The starting design is a 70-residue minibinder with three helices, modelled against a nitroreductase family deazaflavin-dependent oxidoreductase from the Terrabacteria group.

Target sequence: MAPRWAMRIVWRVDKLLDRVSGGRIDTRRSMGMSRLFLTTTGRRSGEQREVATFFLPVGAGFAVIPSNVGSDKPPAWWLNLQASPEGSVRIGRAIPRPVLAREATTEEVAELWPRFVTAYPMYARYSEMTTRHIPIVILEPR

Starting binder sequence: NDDDEDKKLENSRKTFLMFIFEVGEIVQDGDGDLDPKEILKLAGKFLSLEFDDKEIQKELFDIVEDVLTQ

The predicted pose of the binder on its target:
Amino acid sequence: MAPRWAMRIVWRVDKLLDRVSGGRIDTRRSMGMSRLFLTTTGRRSGEQREVATFFLPVGAGFAVIPSNVGSDKPPAWWLNLQASPEGSVRIGRAIPRPVLAREATTEEVAELWPRFVTAYPMYARYSEMTTRHIPIVILEPR
Amino acid sequence: NDDDEDKKLENSRKTFLMFIFEVGEIVQDGDGDLDPKEILKLAGKFLSLEFDDKEIQKELFDIVEDVLTQ
């Protein structure tokens, strides 16, 4: 479920682009990748934390990238998963599914990275912005 | 090549929305060490490459700025 602020932004962008394209752009709310809601256990609080992030399907699981828009610090959800790899994933209004997190293997990265960059070219830019290792994280059903 | 221009604009829309969504999630989460000036610089470069219309670039840039300050 998209937050209200995100829906307002999409509407603003689509209204603007419709104005200049004369209605030629398909503005139905499609992005380059689908989103999931990931619940992790806060590494300091012990409380559950939910975030939305983009993903690609991998077998019965999901691949996600903790890019933090190229920041030198990883996002909290990746730090949480490193401390406690158990989480859950929800897509839309579906019932949350339990997952275990792990880093993608070298072979998985070789397959998945081009797909991520094709869907969202900014991932390549983020990798150039930091010396931090930005992994691909696999969320495996458990 | 109206089909090519329409497809490019649709792709640029998708990429911009994905970018703004990521920025908004970081701001909402409050956990990132996000430098707003670096994000705006990246946004400006992206917009200049992806959109020809300078008014569109300005308006989309203003949206990024709004997300960073909410």

Every structure and binding outcome described here is a computational prediction, not a measurement.

Binder helix 1 forms most of the interface. Its F16, L17, I20 and F21 lie against the target's N-terminal helix, while its M18, F19 and E22 reach a surface that includes target F54, Y120, M122 and Y126. Helix 2 sits over the target's stretch from M122 to M129, and helix 3 covers target I9, V13 and L16. Salt bridges link binder D6, R13, E59 and D66 to target R24, D14, R19 and R12, respectively. Mutations always refer to the binder.

## Trial 1: D6E

D6E leaves predicted affinity essentially unchanged. In helix 1, both aspartate and glutamate rest against target R24 and form a salt bridge with it, so the extra methylene appears to add nothing to the pairing. The starting design is kept.

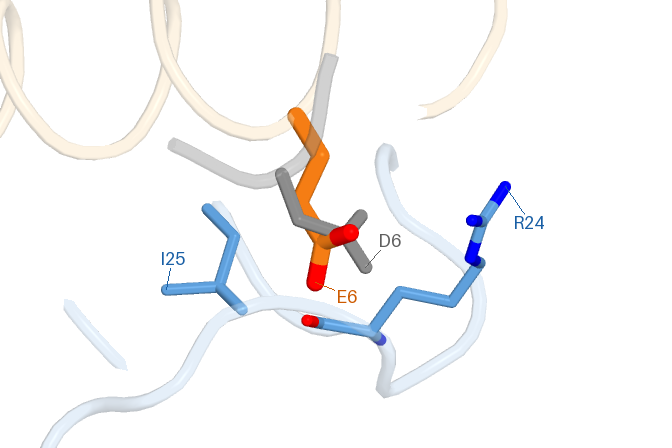
D6E near target R24 and I25, with the old side chain in gray, the new one in orange and target residues in blue. Dashes in these pictures mark polar contacts in a single prediction; a bond that most other predictions lack is treated as absent in the text.

## Trial 2: G24F

G24F is predicted neither to boost nor to diminish binding. The helix 1 glycine only grazes target W5, whereas phenylalanine packs against it, as binder Q70 now does. Meanwhile, binder D33 loses its salt bridge to target K73, which may offset the added packing. Glycine stays.

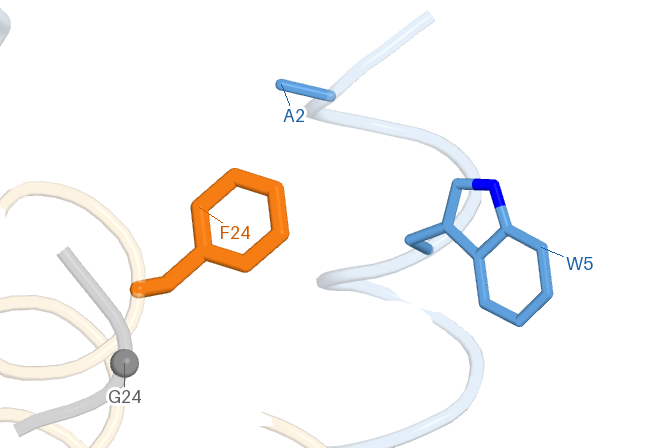
G24F beside target A2 and W5.

## Trial 3: L9I

With L9I, the modelled complex is about as stable as before. Leucine in helix 1 contacts target I25, and isoleucine keeps that contact while also reaching target L17. Either aliphatic shape seems to suit this hydrophobic patch, and the mutation is not retained.

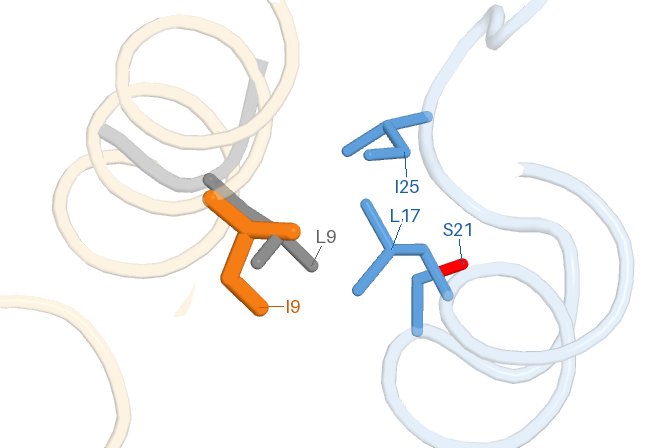
L9I with target L17, S21 and I25.

## Trial 4: D2S

D2S has no appreciable effect on predicted binding. Neither residue makes a lasting target contact from this spot at the start of helix 1, which probably explains the indifference. The starting design remains the best design so far.

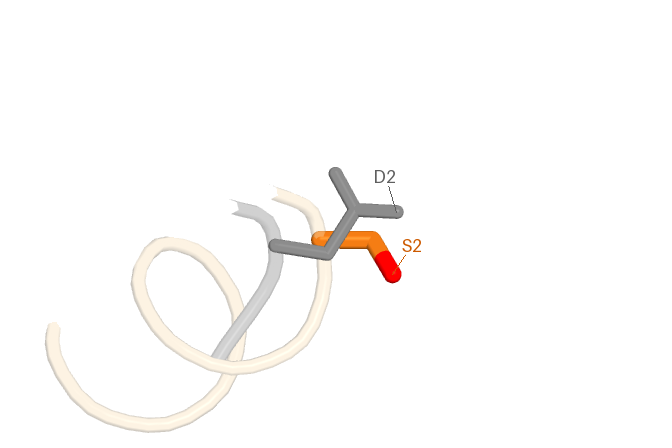
D2S, with the old binder laid onto the new pose and no target residue near enough to draw.

## Trial 5: M18W

M18W is predicted to stabilize the complex. Methionine in helix 1 touches target M31, G32, M33, F54 and Y120; tryptophan keeps these neighbours and adds target P121 and M122. Binder K14 and T15 also settle against target P121, although binder T15 and F19 lose contacts with target Y120. The gain may come from the broad indole ring, the local rearrangement, or both. M18W is carried forward.

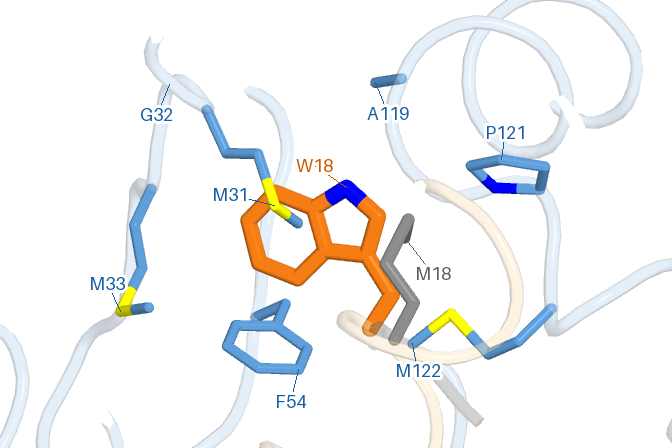
M18W among target M31, G32, M33, F54, P121 and M122.

## Trial 6: L49K

Predicted affinity is lower with L49K. The backbone of this helix 2 leucine hydrogen-bonds to target R125, while lysine loses that bond and lies against target E128 and M129. The missing bond, or an added positive charge near the arginine, could account for the decline. Leucine is kept.

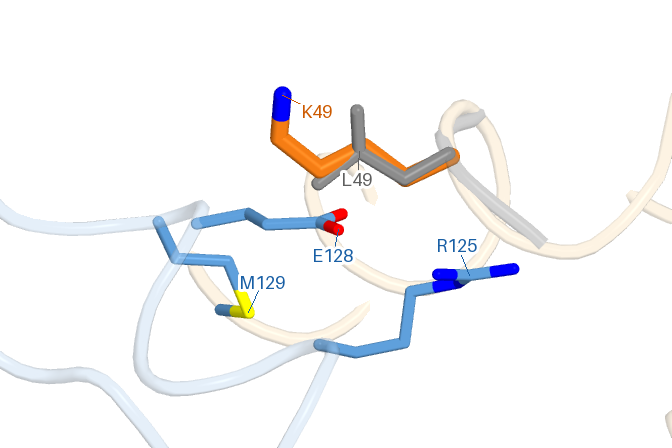
L49K near target R125, E128 and M129.

## Trial 7: D6E+E22L+E50R

D6E+E22L+E50R is predicted to impair binding severely. The binder can no longer be placed reliably, so its new contacts are unknown. Beforehand, binder D6 pairs with target R24, binder E22 hydrogen-bonds to target S67 and Y126, and binder E50 in helix 2 pairs with target R125. D6E was neutral alone, so suspicion falls on the lost polar group at 22 and the reversed charge at 50, which this trial cannot separate. All three are discarded.

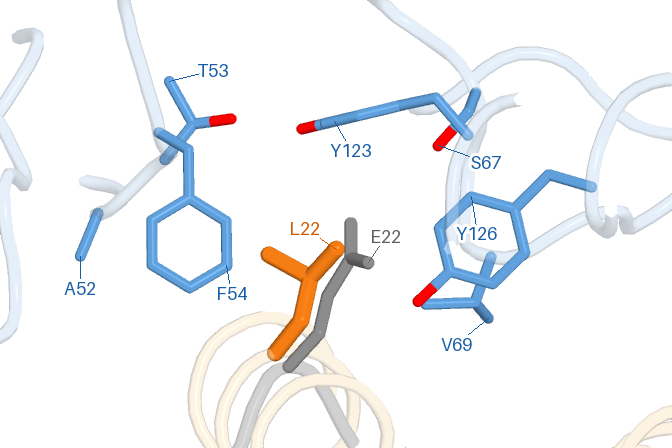
E22L with surrounding target residues, including F54, S67, V69 and Y126.

## Trial 8: K14T

K14T is predicted to improve binding. Lysine in helix 1 leans on target P121, whereas the shorter, hydroxyl-bearing threonine hydrogen-bonds to target R29. Binder F19 also gains contact with target V69. The new bond may help, as may removing a positive charge near an arginine. This becomes the best design so far.

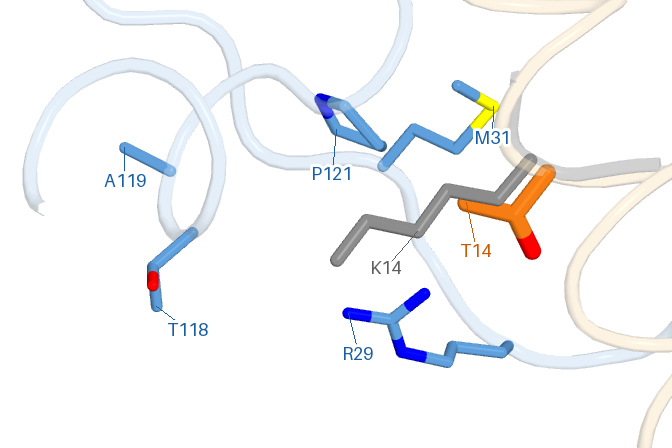
K14T with target R29, M31, T118, A119 and P121.

## Trial 9: E22F

E22F is predicted to destabilize the complex. Phenylalanine keeps the glutamate's packing against target F54, V69 and Y126 and adds target T53, but cannot hydrogen-bond to the tyrosine. A bulky ring may fit poorly at this helix 1 site, though size and polarity change together here. The mutation is dropped.

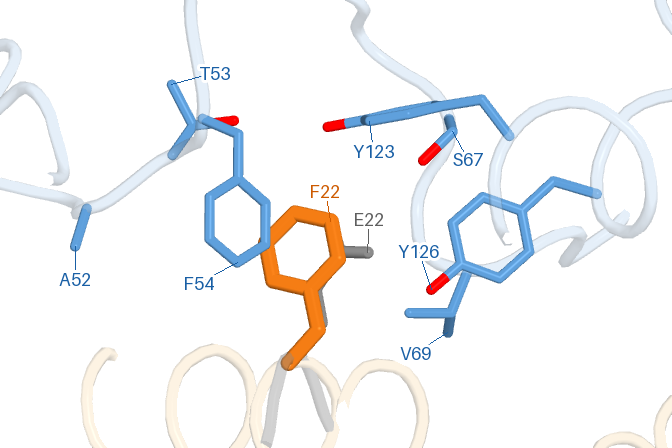
E22F among target T53, F54, S67, V69 and Y126.

## Trial 10: F21Y

Predicted affinity is higher with F21Y. The helix 1 ring still sits among target A2, V10 and M31, and as tyrosine it also reaches target M7. The hydroxyl plausibly extends the fit without sacrificing aromatic packing. Elsewhere, binder E38 gains a hydrogen bond to target S71. F21Y is retained.

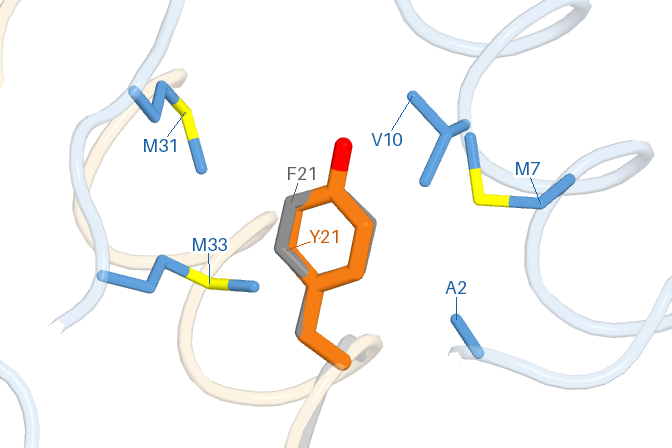
F21Y surrounded by target A2, M7, V10, M31 and M33.

## Trial 11: W18M+E22D+D33N

Together, W18M+E22D+D33N are predicted to boost binding. The restored methionine keeps contact with target M31, M33, Y120 and M122, trading G32 for P121. Aspartate preserves the glutamate's packing and its hydrogen bond to target Y126. In the loop after helix 1, asparagine gives up the salt bridge to target K73.

These contacts do not clearly explain the gain, and no single mutation can take the credit. All three are carried forward, which undoes M18W.

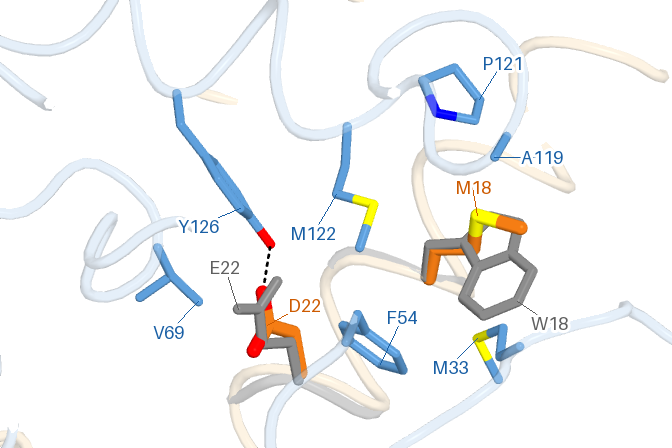
W18M+E22D with target M33, F54, V69, P121, M122 and Y126.

## Trial 12: F46G

F46G is predicted to destabilize the complex greatly. From helix 2, phenylalanine packs against target M122, R125, Y126 and M129, while glycine scarcely reaches the two methionines. Binder M18 also loses contact with target P121 and M122. Removing the ring probably leaves a hydrophobic gap, and glycine may weaken the helix as well. Phenylalanine stays.

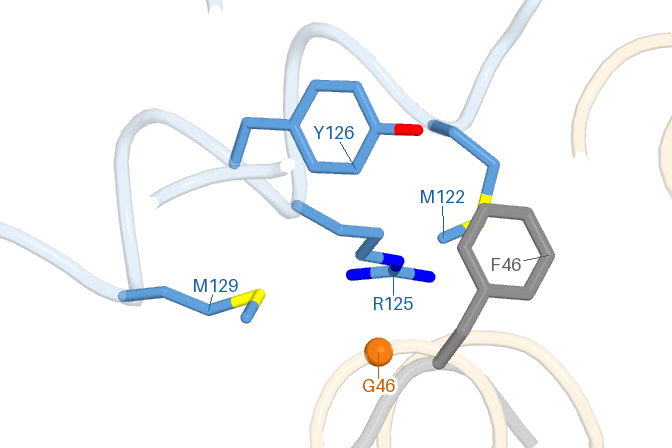
F46G facing target M122, R125, Y126 and M129.

## Trial 13: E50R

With E50R, predicted affinity is much lower. The helix 2 glutamate forms a salt bridge with target R125, and arginine replaces it with two positive charges side by side. Turning attraction into repulsion is the likely cause, and may also have contributed in trial 7. The mutation is rejected.

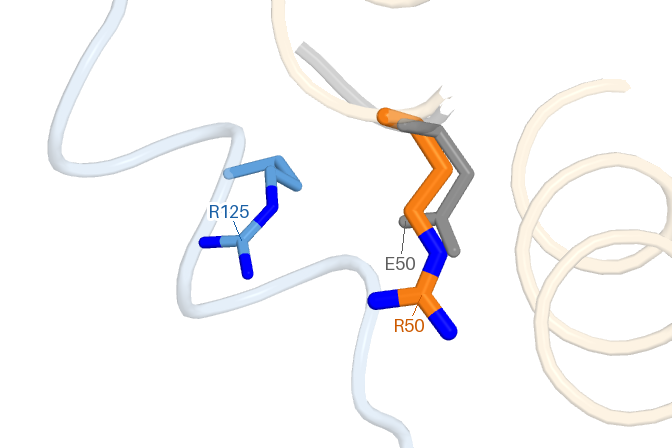
E50R next to target R125.

## Trial 14: L60R

L60R is predicted to diminish binding. Leucine in helix 3 rests on target V13 and L16, but arginine merely brushes target L17. The binder shifts, and its D6 and L9 lose their hold on target R24 and I25, respectively. A long, charged side chain seems ill suited to this nonpolar face, and leucine is kept.

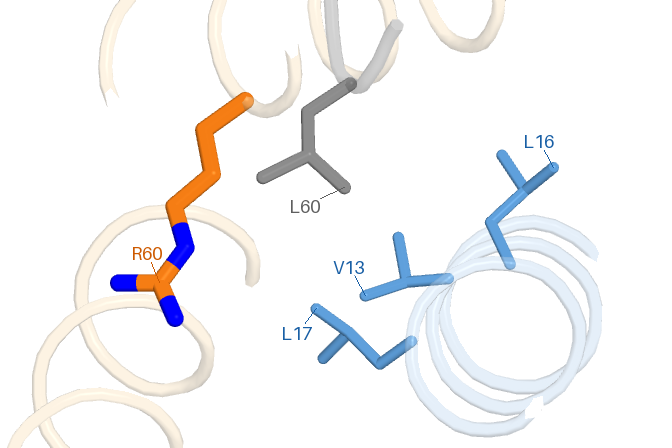
L60R alongside target V13, L16 and L17.

## Trial 15: D22A

D22A makes little difference to predicted affinity. Alanine loses the hydrogen bond to target Y126 and retains only marginal contact with target F54, V69 and Y126. That bond therefore looks dispensable, which suggests that E22F suffered more from bulk than from lost polarity. The best design so far keeps aspartate.

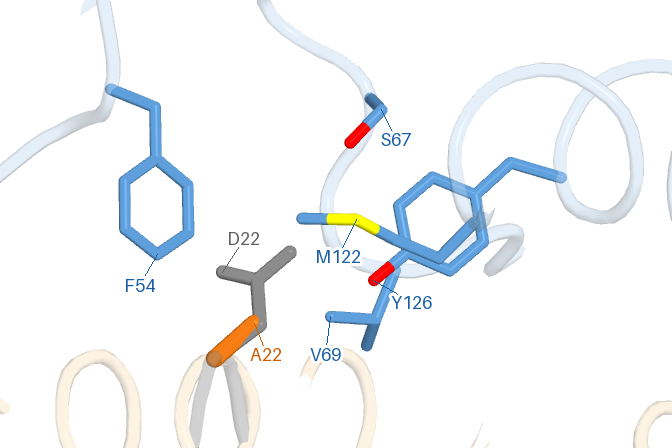
D22A with target F54, S67, V69, M122 and Y126.

## Trial 16: Y21F+V27T+F46S

Y21F+V27T+F46S is predicted to impair binding. Phenylalanine at 21 keeps the tyrosine's contacts, but threonine at 27 largely withdraws from target W5, and serine at 46 has only a faint contact with target M129. Given trial 12, losing the ring at 46 is a plausible cause. However, Y21F also reverses an earlier gain, so the blame cannot be apportioned. None is adopted.

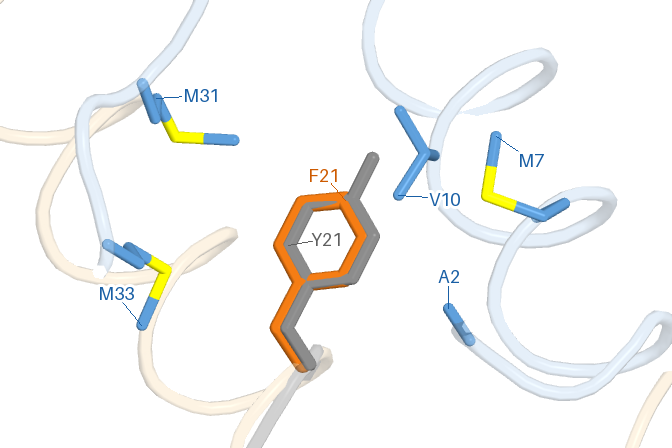
Y21F among target A2, M7, V10, M31 and M33.

## Trial 17: E25D

Predicted binding holds steady with E25D. The shorter helix 1 side chain stops packing against target R35 and A52 but maintains the salt bridge to that arginine, so the packing appears to matter little. Glutamate remains in place.

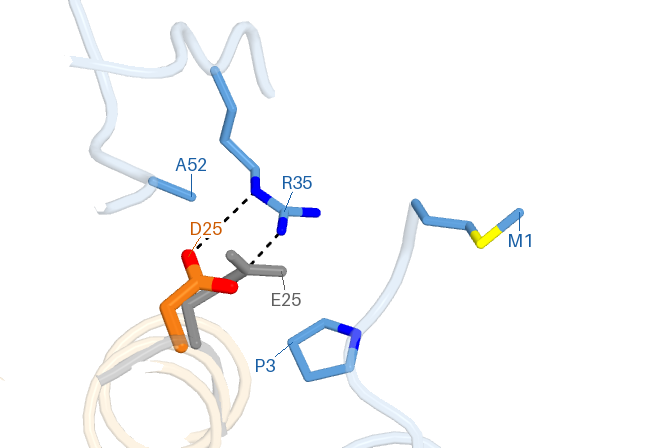
E25D near target M1, P3, R35 and A52.

## Trial 18: V67F

V67F lowers predicted affinity. Valine in helix 3 nestles among target W5, R8 and I9, whereas phenylalanine loses the contact with R8. Binder Y21 and V23 also part from target V10 and V69, respectively, hinting that the larger ring disturbs how helix 1 sits. Valine is kept.

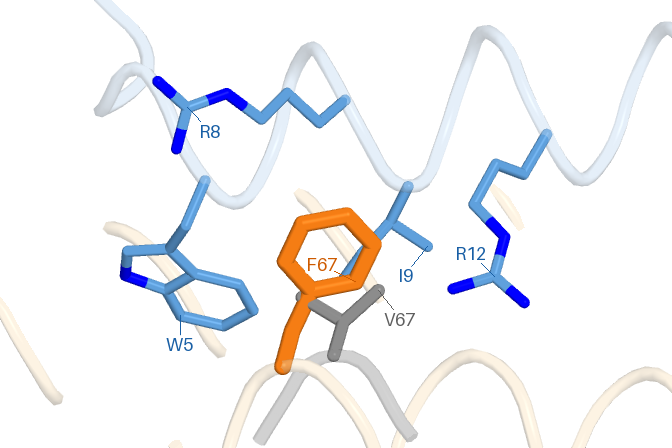
V67F beside target W5, R8, I9 and R12.

## Trial 19: I26E

I26E is predicted to diminish binding sharply. Isoleucine in helix 1 covers target N68 and V69, while glutamate contacts only the valine. Placing a carboxylate against that nonpolar side chain is probably costly. Binder D6, E10 and T14 also lose contacts, and new polar pairings elsewhere apparently fail to compensate. The mutation is discarded.

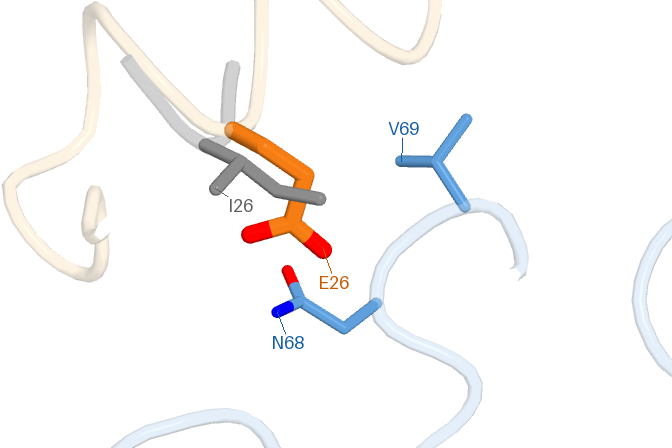
I26E against target N68 and V69.

## The final design and what the target wants

The best design overall comes from trial 11. It differs from the start by K14T+F21Y+E22D+D33N, and its predicted affinity is much higher, with a confidently modelled interface.

Final binder sequence: NDDDEDKKLENSRTTFLMFIYDVGEIVQDGDGNLDPKEILKLAGKFLSLEFDDKEIQKELFDIVEDVLTQ

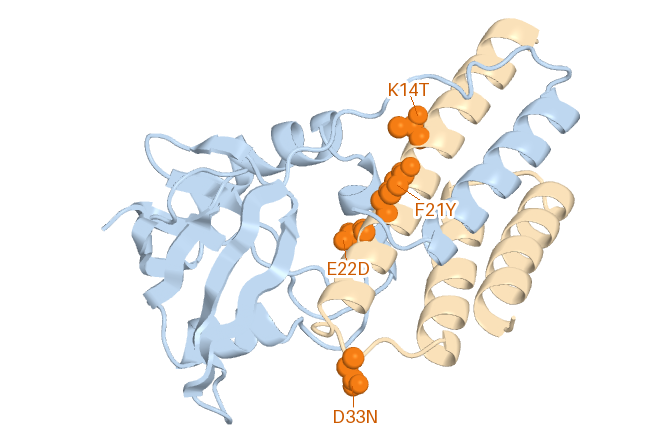
The whole final complex, with the target in pale blue, the binder in pale orange and side chains that differ from the start as orange spheres.

The predictions favor a hydrophobic interface bordered by complementary charges. The strongest evidence is for an aromatic residue at binder position 46 against target M122, Y126 and M129, an acid at binder 50 opposite target R125, and an aliphatic residue at binder 26 against target V69. Along the target's N-terminal helix, they favor leucine at binder 60, a compact valine at 67 and tyrosine at 21. Threonine is preferred to lysine at binder 14, although in the final model it rests on target M31, so its hydrogen bond to target R29 may not be the reason.

Binder position 18 accommodates a large hydrophobic side chain: tryptophan helps as a single mutation, yet the best design has methionine. Binder 22 does well with a short residue, either aspartate or alanine, and positions 2, 6, 9, 24 and 25 tolerate the substitutions tried. The salt bridges from binder R13, E59 and D66 appear in both the starting and final models, but their value is untested.

The predictions argue against positive charge at binder 49 or 50, charged residues at the nonpolar sites 26 and 60, bulky rings at 22 or 67, and removing the ring at 46.